# Designing an antibody Fv against the p60 SH3b domain

The target is the SH3b domain of probable endopeptidase p60 from Listeria grayi.

Target sequence, whose residues carry no prefix: KVEKSVSATWLNVRHAPDANEKILTSLKGRTVVKVESSEANGWNKISFDNGKTGYVNGKYLSDAK

Starting Fv, with heavy (H:) and light (L:) chains each numbered sequentially: VH: EVQLVESGGGLVQPGGSLRLSCAASGFTFSDYVMNWVRQAPGKGLEWVSWINLDGSSTYYADSVKGRFTISRDNAKNSLSLQMNSLRDEDTAVYYCARAMDYGGVPAGFVWGQGTTVTVSS VL: DIQMTQSPSSVSASVGDRVTITCRASQGIDDYLAWYQQKPGKAPKFLIYAADKLQSGVPSRFSGSGSGTDFTLTISSLQPEDFATYYCLQLGSDPLTFGGGTKVEIK

In silico complex, binder last:
């Protein structure tokens, strides 16, 4: 269970770990998320907003600390 | 073809209000972060506000915070900017802008033609 | 807020010249930078994203470089249609901020 934050002004969250997949929402910069798992392609499954989940490119997450 | 058409601009006195609208077509509106950007006469570009896909997150430039409200109606493919307590310095062309995505993060904007707001007594 | 210092504010150049425009961010923004071209009375036209990636339909004489705080737009051989004002935009931190613009004028 690792907390990270969004490193750009916003970050699109997708339903599957690929940039071509449907966008569920956009999180604004510095939003803290929990990383649930990491894919071999660098995408992370995250949880946010009290139990919602989705995928982001882990390149655009930075350490929350 | 992506189209963004702004409307609702006009002449208003200081302290007044206007509501700008932007009609979107040629893309799935609900998939995009939307923005307002303005340009005062003879001046550079100034970002005003953005709103996320479902409207649950917004952000505003300090110059308009508390006076302007960005909103969207995804069923109508419409972006709005409610502008209250208008000041002379709000005089500008206001552009509706669709965020462009690169790898999940913002890359830039596709712009509408703009609508002109003039605040003068 | 991140301030974007764009220079020069204007440049006079001839067709065929190489033109270089710079933007400097007051804080690191990785490669979250875009470049726009704007002609009088028109909306800005998107040129470069992610600091160095050319938008579709933009002539190859345009190129971008840089990361972190120092960014450059280069026009390798200026054409008559390139006389315009150019802006950078940072998208690394809210509020989004533009550079002050660089007007490229015919000499």

All structures and outcomes here are computed rather than measured, and real binding may differ.

## 1. What happens with H:G103→W and H:P106→F together?

The mutant is predicted to be about level with the starting design, which remains the current lead. In CDR-H3, H:G103 originally grazes N57 and Y60, while H:P106 rests against W10. With both aromatic side chains installed, the complex cannot be modelled reliably, so their contacts are unknown.

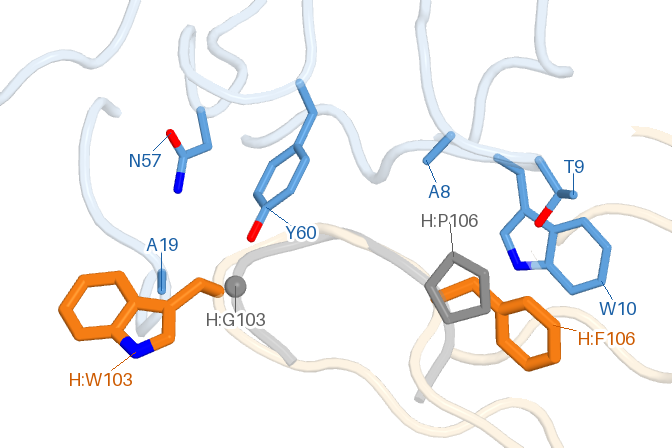
H:G103→W and H:P106→F near W10, N57 and Y60, with old side chains in gray, new ones in orange and target residues in blue. Throughout, dashed lines are the polar contacts of just the one model drawn; a bond that most other predictions lack is treated as absent in the text.

## 2. What does H:S57→D do?

It brings a predicted gain, and the mutant becomes the current lead. This CDR-H2 position only brushes K28, whether it holds serine or aspartate. A negative charge near the lysine may be favorable even without a close pairing. Elsewhere, the backbone of L:G92 gains a hydrogen bond to R30.

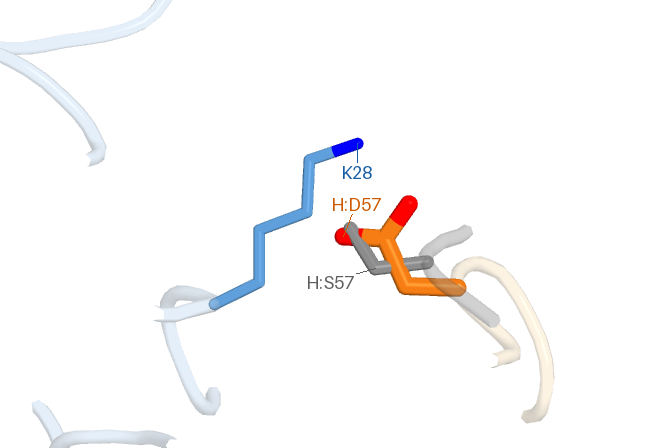
H:S57→D beside target residue K28.

## 3. How does H:L53→P fare?

The result is a slight predicted loss, and the current lead stays. Leucine in CDR-H2 lies against I23 and T25, whereas proline meets T25 and S26. H:N52 also reaches S26 and the H:G103 backbone bonds to N57, but the link from L:G92 to R30 disappears. These mixed changes point to no single cause.

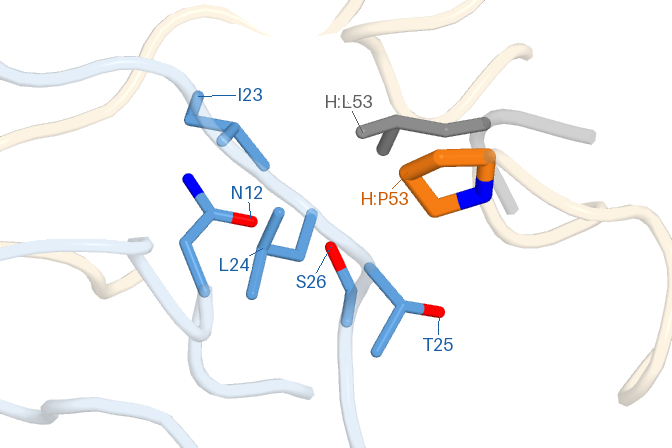
H:L53→P with target residues I23, T25 and S26.

## 4. What follows from H:G104→D?

The prediction is essentially unchanged, so the substitution is set aside. Aspartate keeps glycine's main-chain hydrogen bond from CDR-H3 to N12, presses against N12 and R14, and forms a salt bridge with R14. However, H:D101 loses its own bridge to that arginine. One acid seems to replace the other, which may explain the even result despite new light-chain hydrogen bonds to T9.

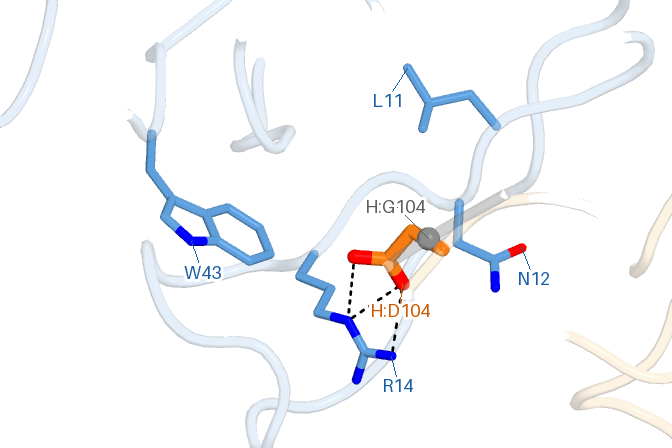
H:G104→D among target residues L11, N12, R14 and W43.

## 5. What about pairing H:G104→Y with L:Y32→F?

This pair gives a predicted loss and is dropped. In the current lead, H:G104 bonds to the N12 backbone, while L:Y32 in CDR-L1 hydrogen-bonds to S7 and touches S7, A8 and Y60. The mutant's placement is too uncertain to interpret. Either crowding at H:104 or removal of the light-chain hydroxyl could contribute.

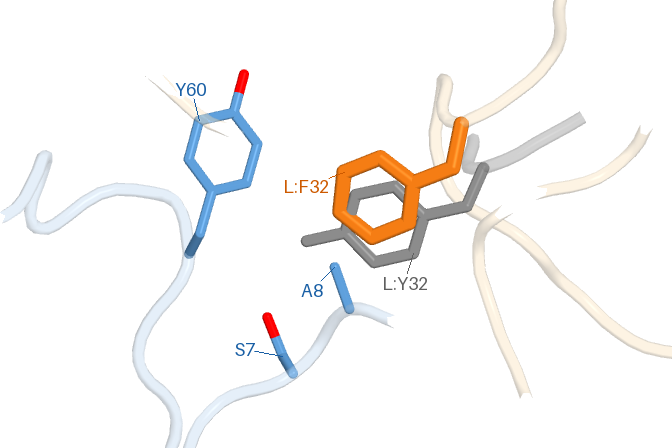
L:Y32→F with target residues S7, A8 and Y60.

## 6. What is the effect of L:S93→E?

Neither a gain nor a loss is predicted, and serine stays. In CDR-L3, it makes only glancing contact with T9 and R30. The longer, charged glutamate forms a salt bridge with R30, but the L:G92 backbone lets go of that residue. The exchange may simply cancel out.

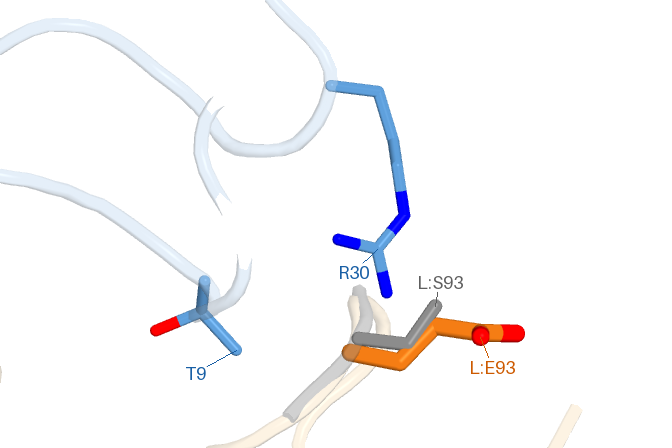
L:S93→E near target residues T9 and R30.

## 7. How do H:V33→I and H:Y102→T fare together?

A loss is predicted, so neither is kept. In CDR-H1, isoleucine retains valine's contact with W10 and adds S26. In CDR-H3, threonine makes no lasting contact where the tyrosine's backbone bonded to Y60.

Although other CDR-H3 contacts appear, H:W50 parts from W10 and K28, and H:G104 loses its main-chain bond to N12. That disruption plausibly matters, but it cannot be assigned to either substitution alone.

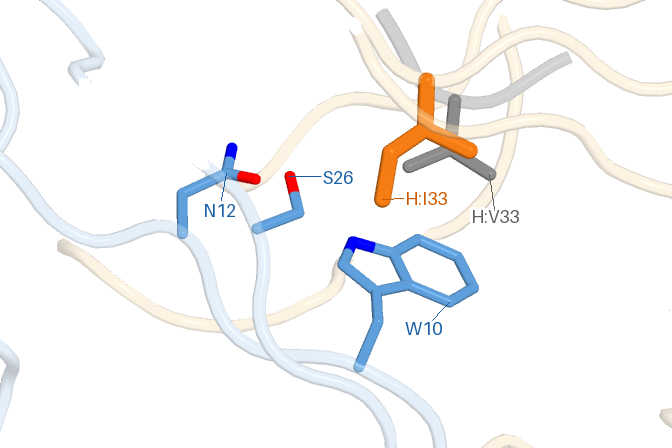
H:V33→I with target residues W10, N12 and S26.

## 8. What comes of combining H:G104→D with L:D94→L?

The combination yields a predicted gain and becomes the current lead. H:D104 keeps the main-chain bond to N12, adds further hydrogen bonding there and takes over R14 from H:D101. In CDR-L3, leucine sits against T9, as aspartate did. Elsewhere, H:D57 forms a salt bridge with K28, the L:G92 and L:S93 backbones bond to T9, and L:Y32 leaves S7.

Since H:G104→D alone is neutral in mutant 4, the leucine makes the difference, by itself or in partnership. A nonpolar side chain may be easier than a charged one to shield from water beside T9.

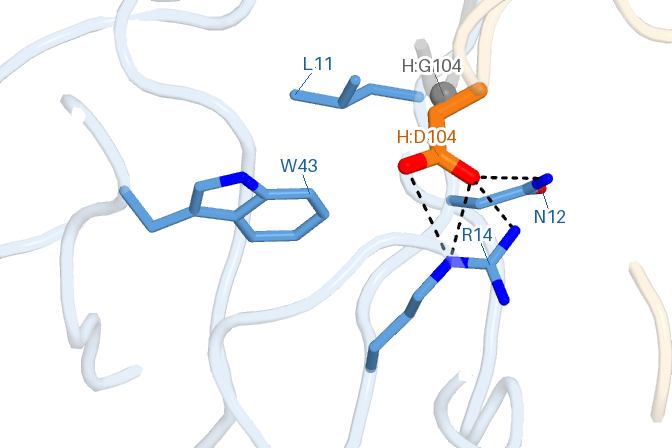
H:G104→D surrounded by target residues L11, N12, R14 and W43.

## 9. What does H:D101→W change?

It causes a slight predicted loss and is not adopted. Tryptophan hydrogen-bonds to N12 as aspartate did, and also leans on it. However, H:D104 gives up some hydrogen bonding to N12, and H:L53 loses contact with S26. The large ring may disturb its CDR-H3 neighbor.

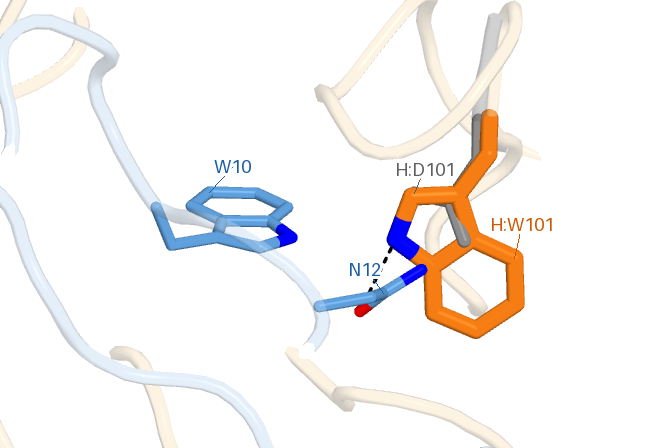
H:D101→W beside target residues W10 and N12.

## 10. And what about H:D101→N?

The prediction barely moves, leaving the current lead in place. Asparagine lacks aspartate's hydrogen bond to N12 and only skims W10 and N12, while H:D104 settles against R14. The charge at H:101 appears dispensable here, perhaps because H:D104 already pairs with the arginine.

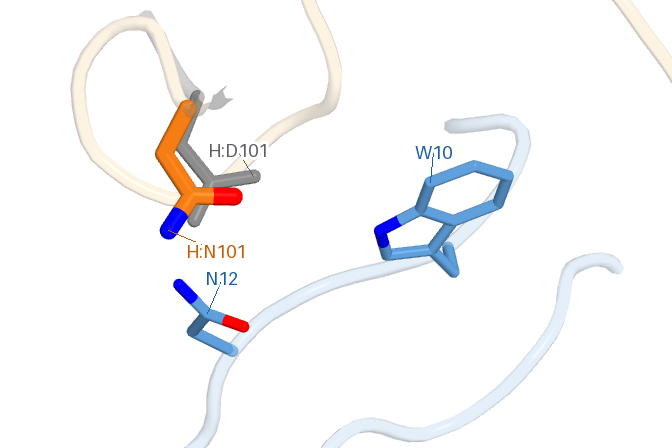
H:D101→N beside target residues W10 and N12.

## 11. What happens on making H:D57→S?

Restoring serine produces a predicted loss, so aspartate stays. The acid lies against K28 and forms a salt bridge, whereas serine scarcely reaches it. H:W50 and H:Y59 also lose touch with K28. Together with mutant 2, this suggests that the acid helps hold the lysine against these aromatic neighbors.

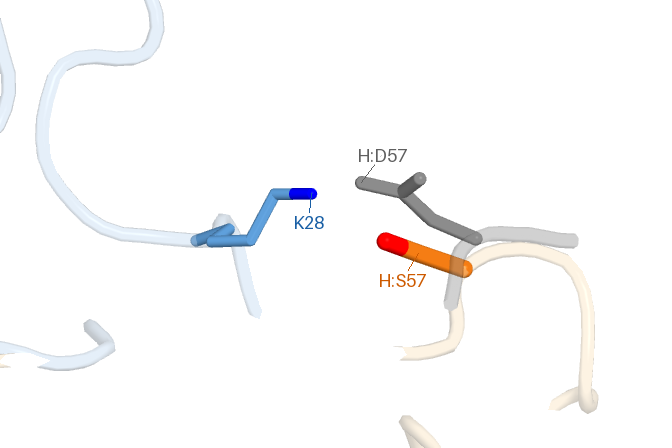
H:D57→S next to target residue K28.

## 12. How does the design respond to H:D104→L?

The predicted loss is large, and the mutant is discarded. Aspartate engages N12 and R14, but leucine's side chain can offer neither hydrogen bonds nor charge, and no dependable structure emerges. Because glycine is tolerated in earlier designs, the problem may be hydrophobic bulk in a polar site as well as the missing salt bridge.

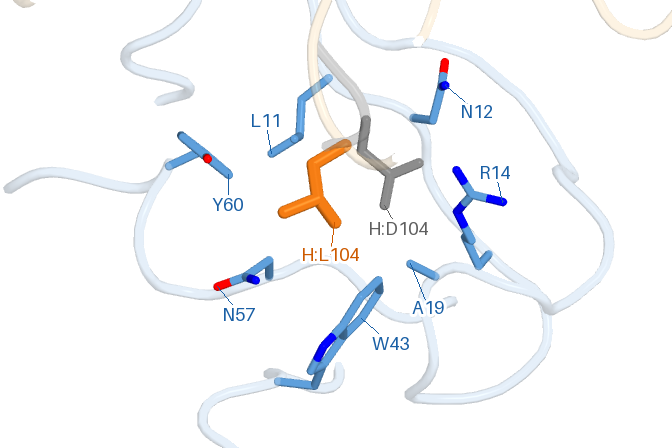
H:D104→L amid target residues including N12, R14, W43 and Y60.

## 13. Where does H:A99→M lead?

It leads to a predicted loss, and alanine is retained. Both side chains touch W10 from the base of CDR-H3. With methionine, L:L94 also reaches W10, but H:L53 leaves S26 and H:Y59 leaves K28. Extra bulk beside the tryptophan may shift the target away from CDR-H2.

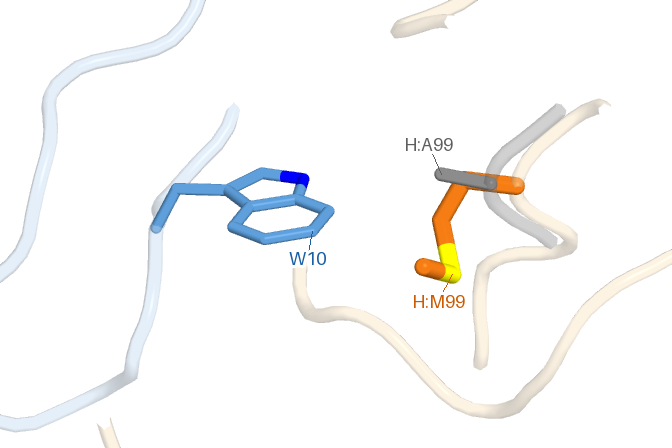
H:A99→M next to target residue W10.

## 14. What results from L:L94→P?

The mutant shows a predicted loss and is passed over. Proline keeps leucine's contact with T9 and adds G29, and new packing appears elsewhere on T9, W10 and Y60. Yet H:Y59 loses K28, and H:D104 loses some hydrogen bonding to N12. The rigid ring may alter how the Fv sits, at a cost the added packing does not repay.

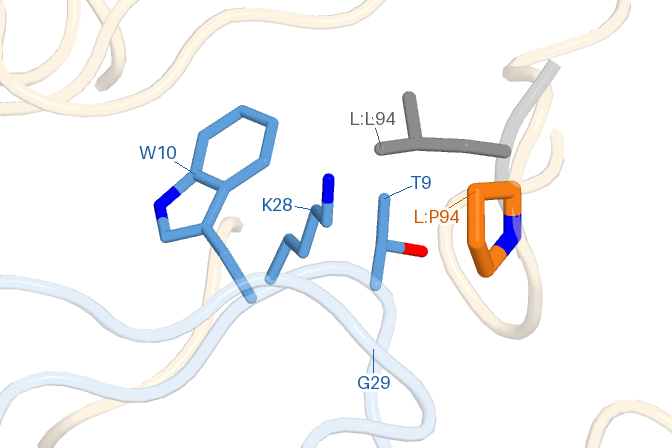
L:L94→P with target residues T9, W10, K28 and G29.

## 15. How does H:W50→I turn out?

A slight loss is predicted, so the current lead stands. Tryptophan in CDR-H2 spans W10 and K28, while the smaller isoleucine reaches only W10. H:N52 gains contact with W10, but H:L53 and H:Y59 lose packing. The broad ring probably supports this side of the interface better.

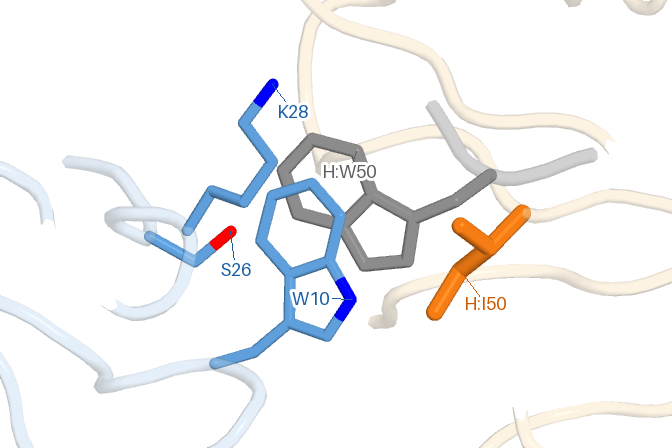
H:W50→I near target residues W10, S26 and K28.

## 16. What does H:L53→P do in the current lead?

It gives a large predicted gain and is carried forward. Leucine touches I23, T25 and S26, while proline keeps only T25 and S26. Neighboring H:D54 gains a hydrogen bond to T25, and H:A99 loses contact with W10. Proline may set CDR-H2 in a shape that suits this target strand.

The same substitution is a slight predicted loss in mutant 3, before H:D104 and L:L94 are present. Its value thus depends on the background, for reasons the contacts do not fully explain.

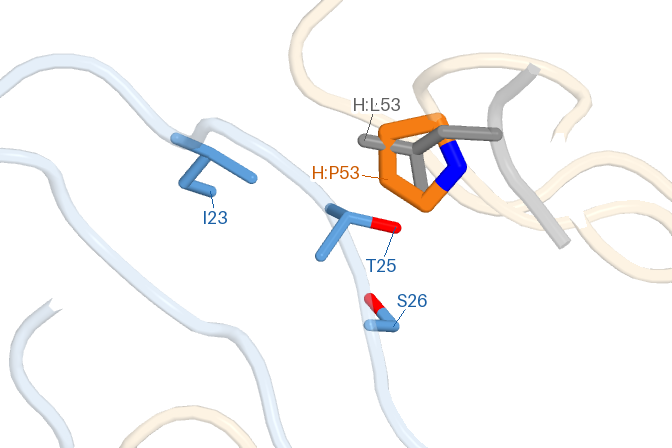
H:L53→P alongside target residues I23, T25 and S26.

## Which design comes out best?

Mutant 16 does, with a large predicted gain over the start and a confidently modelled interface. It carries H:L53→P, H:S57→D, H:G104→D and L:D94→L.

Final sequence: VH: EVQLVESGGGLVQPGGSLRLSCAASGFTFSDYVMNWVRQAPGKGLEWVSWINPDGSDTYYADSVKGRFTISRDNAKNSLSLQMNSLRDEDTAVYYCARAMDYGDVPAGFVWGQGTTVTVSS VL: DIQMTQSPSSVSASVGDRVTITCRASQGIDDYLAWYQQKPGKAPKFLIYAADKLQSGVPSRFSGSGSGTDFTLTISSLQPEDFATYYCLQLGSLPLTFGGGTKVEIK

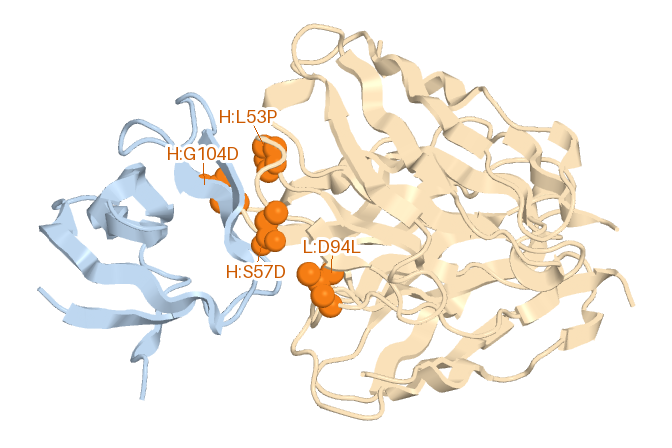
The whole final complex, with the target in pale blue, the binder in pale orange and side chains that differ from the start as orange spheres.

## What does this target want from a binder?

The predictions favor a nonpolar surround for W10, supplied by H:V33, H:W50, H:P106 and L:L96, with H:V105 covering A8 and Y60. Nearby, T9 takes hydrogen bonds from the CDR-L3 backbone. Leucine is preferred to aspartate or proline at L:94, at least alongside H:D104.

They also favor aspartates facing the target's basic residues. H:D57 pairs with K28, which H:W50 and H:Y59 flank, and H:D104 engages R14 and N12. Along T25 and S26, proline at H:53 sits between the hydrogen-bonding H:N52 and H:D54, though it helps only in the later background.

The predictions argue against hydrophobic bulk at H:104, methionine at H:99 and, more mildly, tryptophan at H:101 or isoleucine at H:50. A new salt bridge that displaces another contact to the same target residue brings little predicted benefit by itself.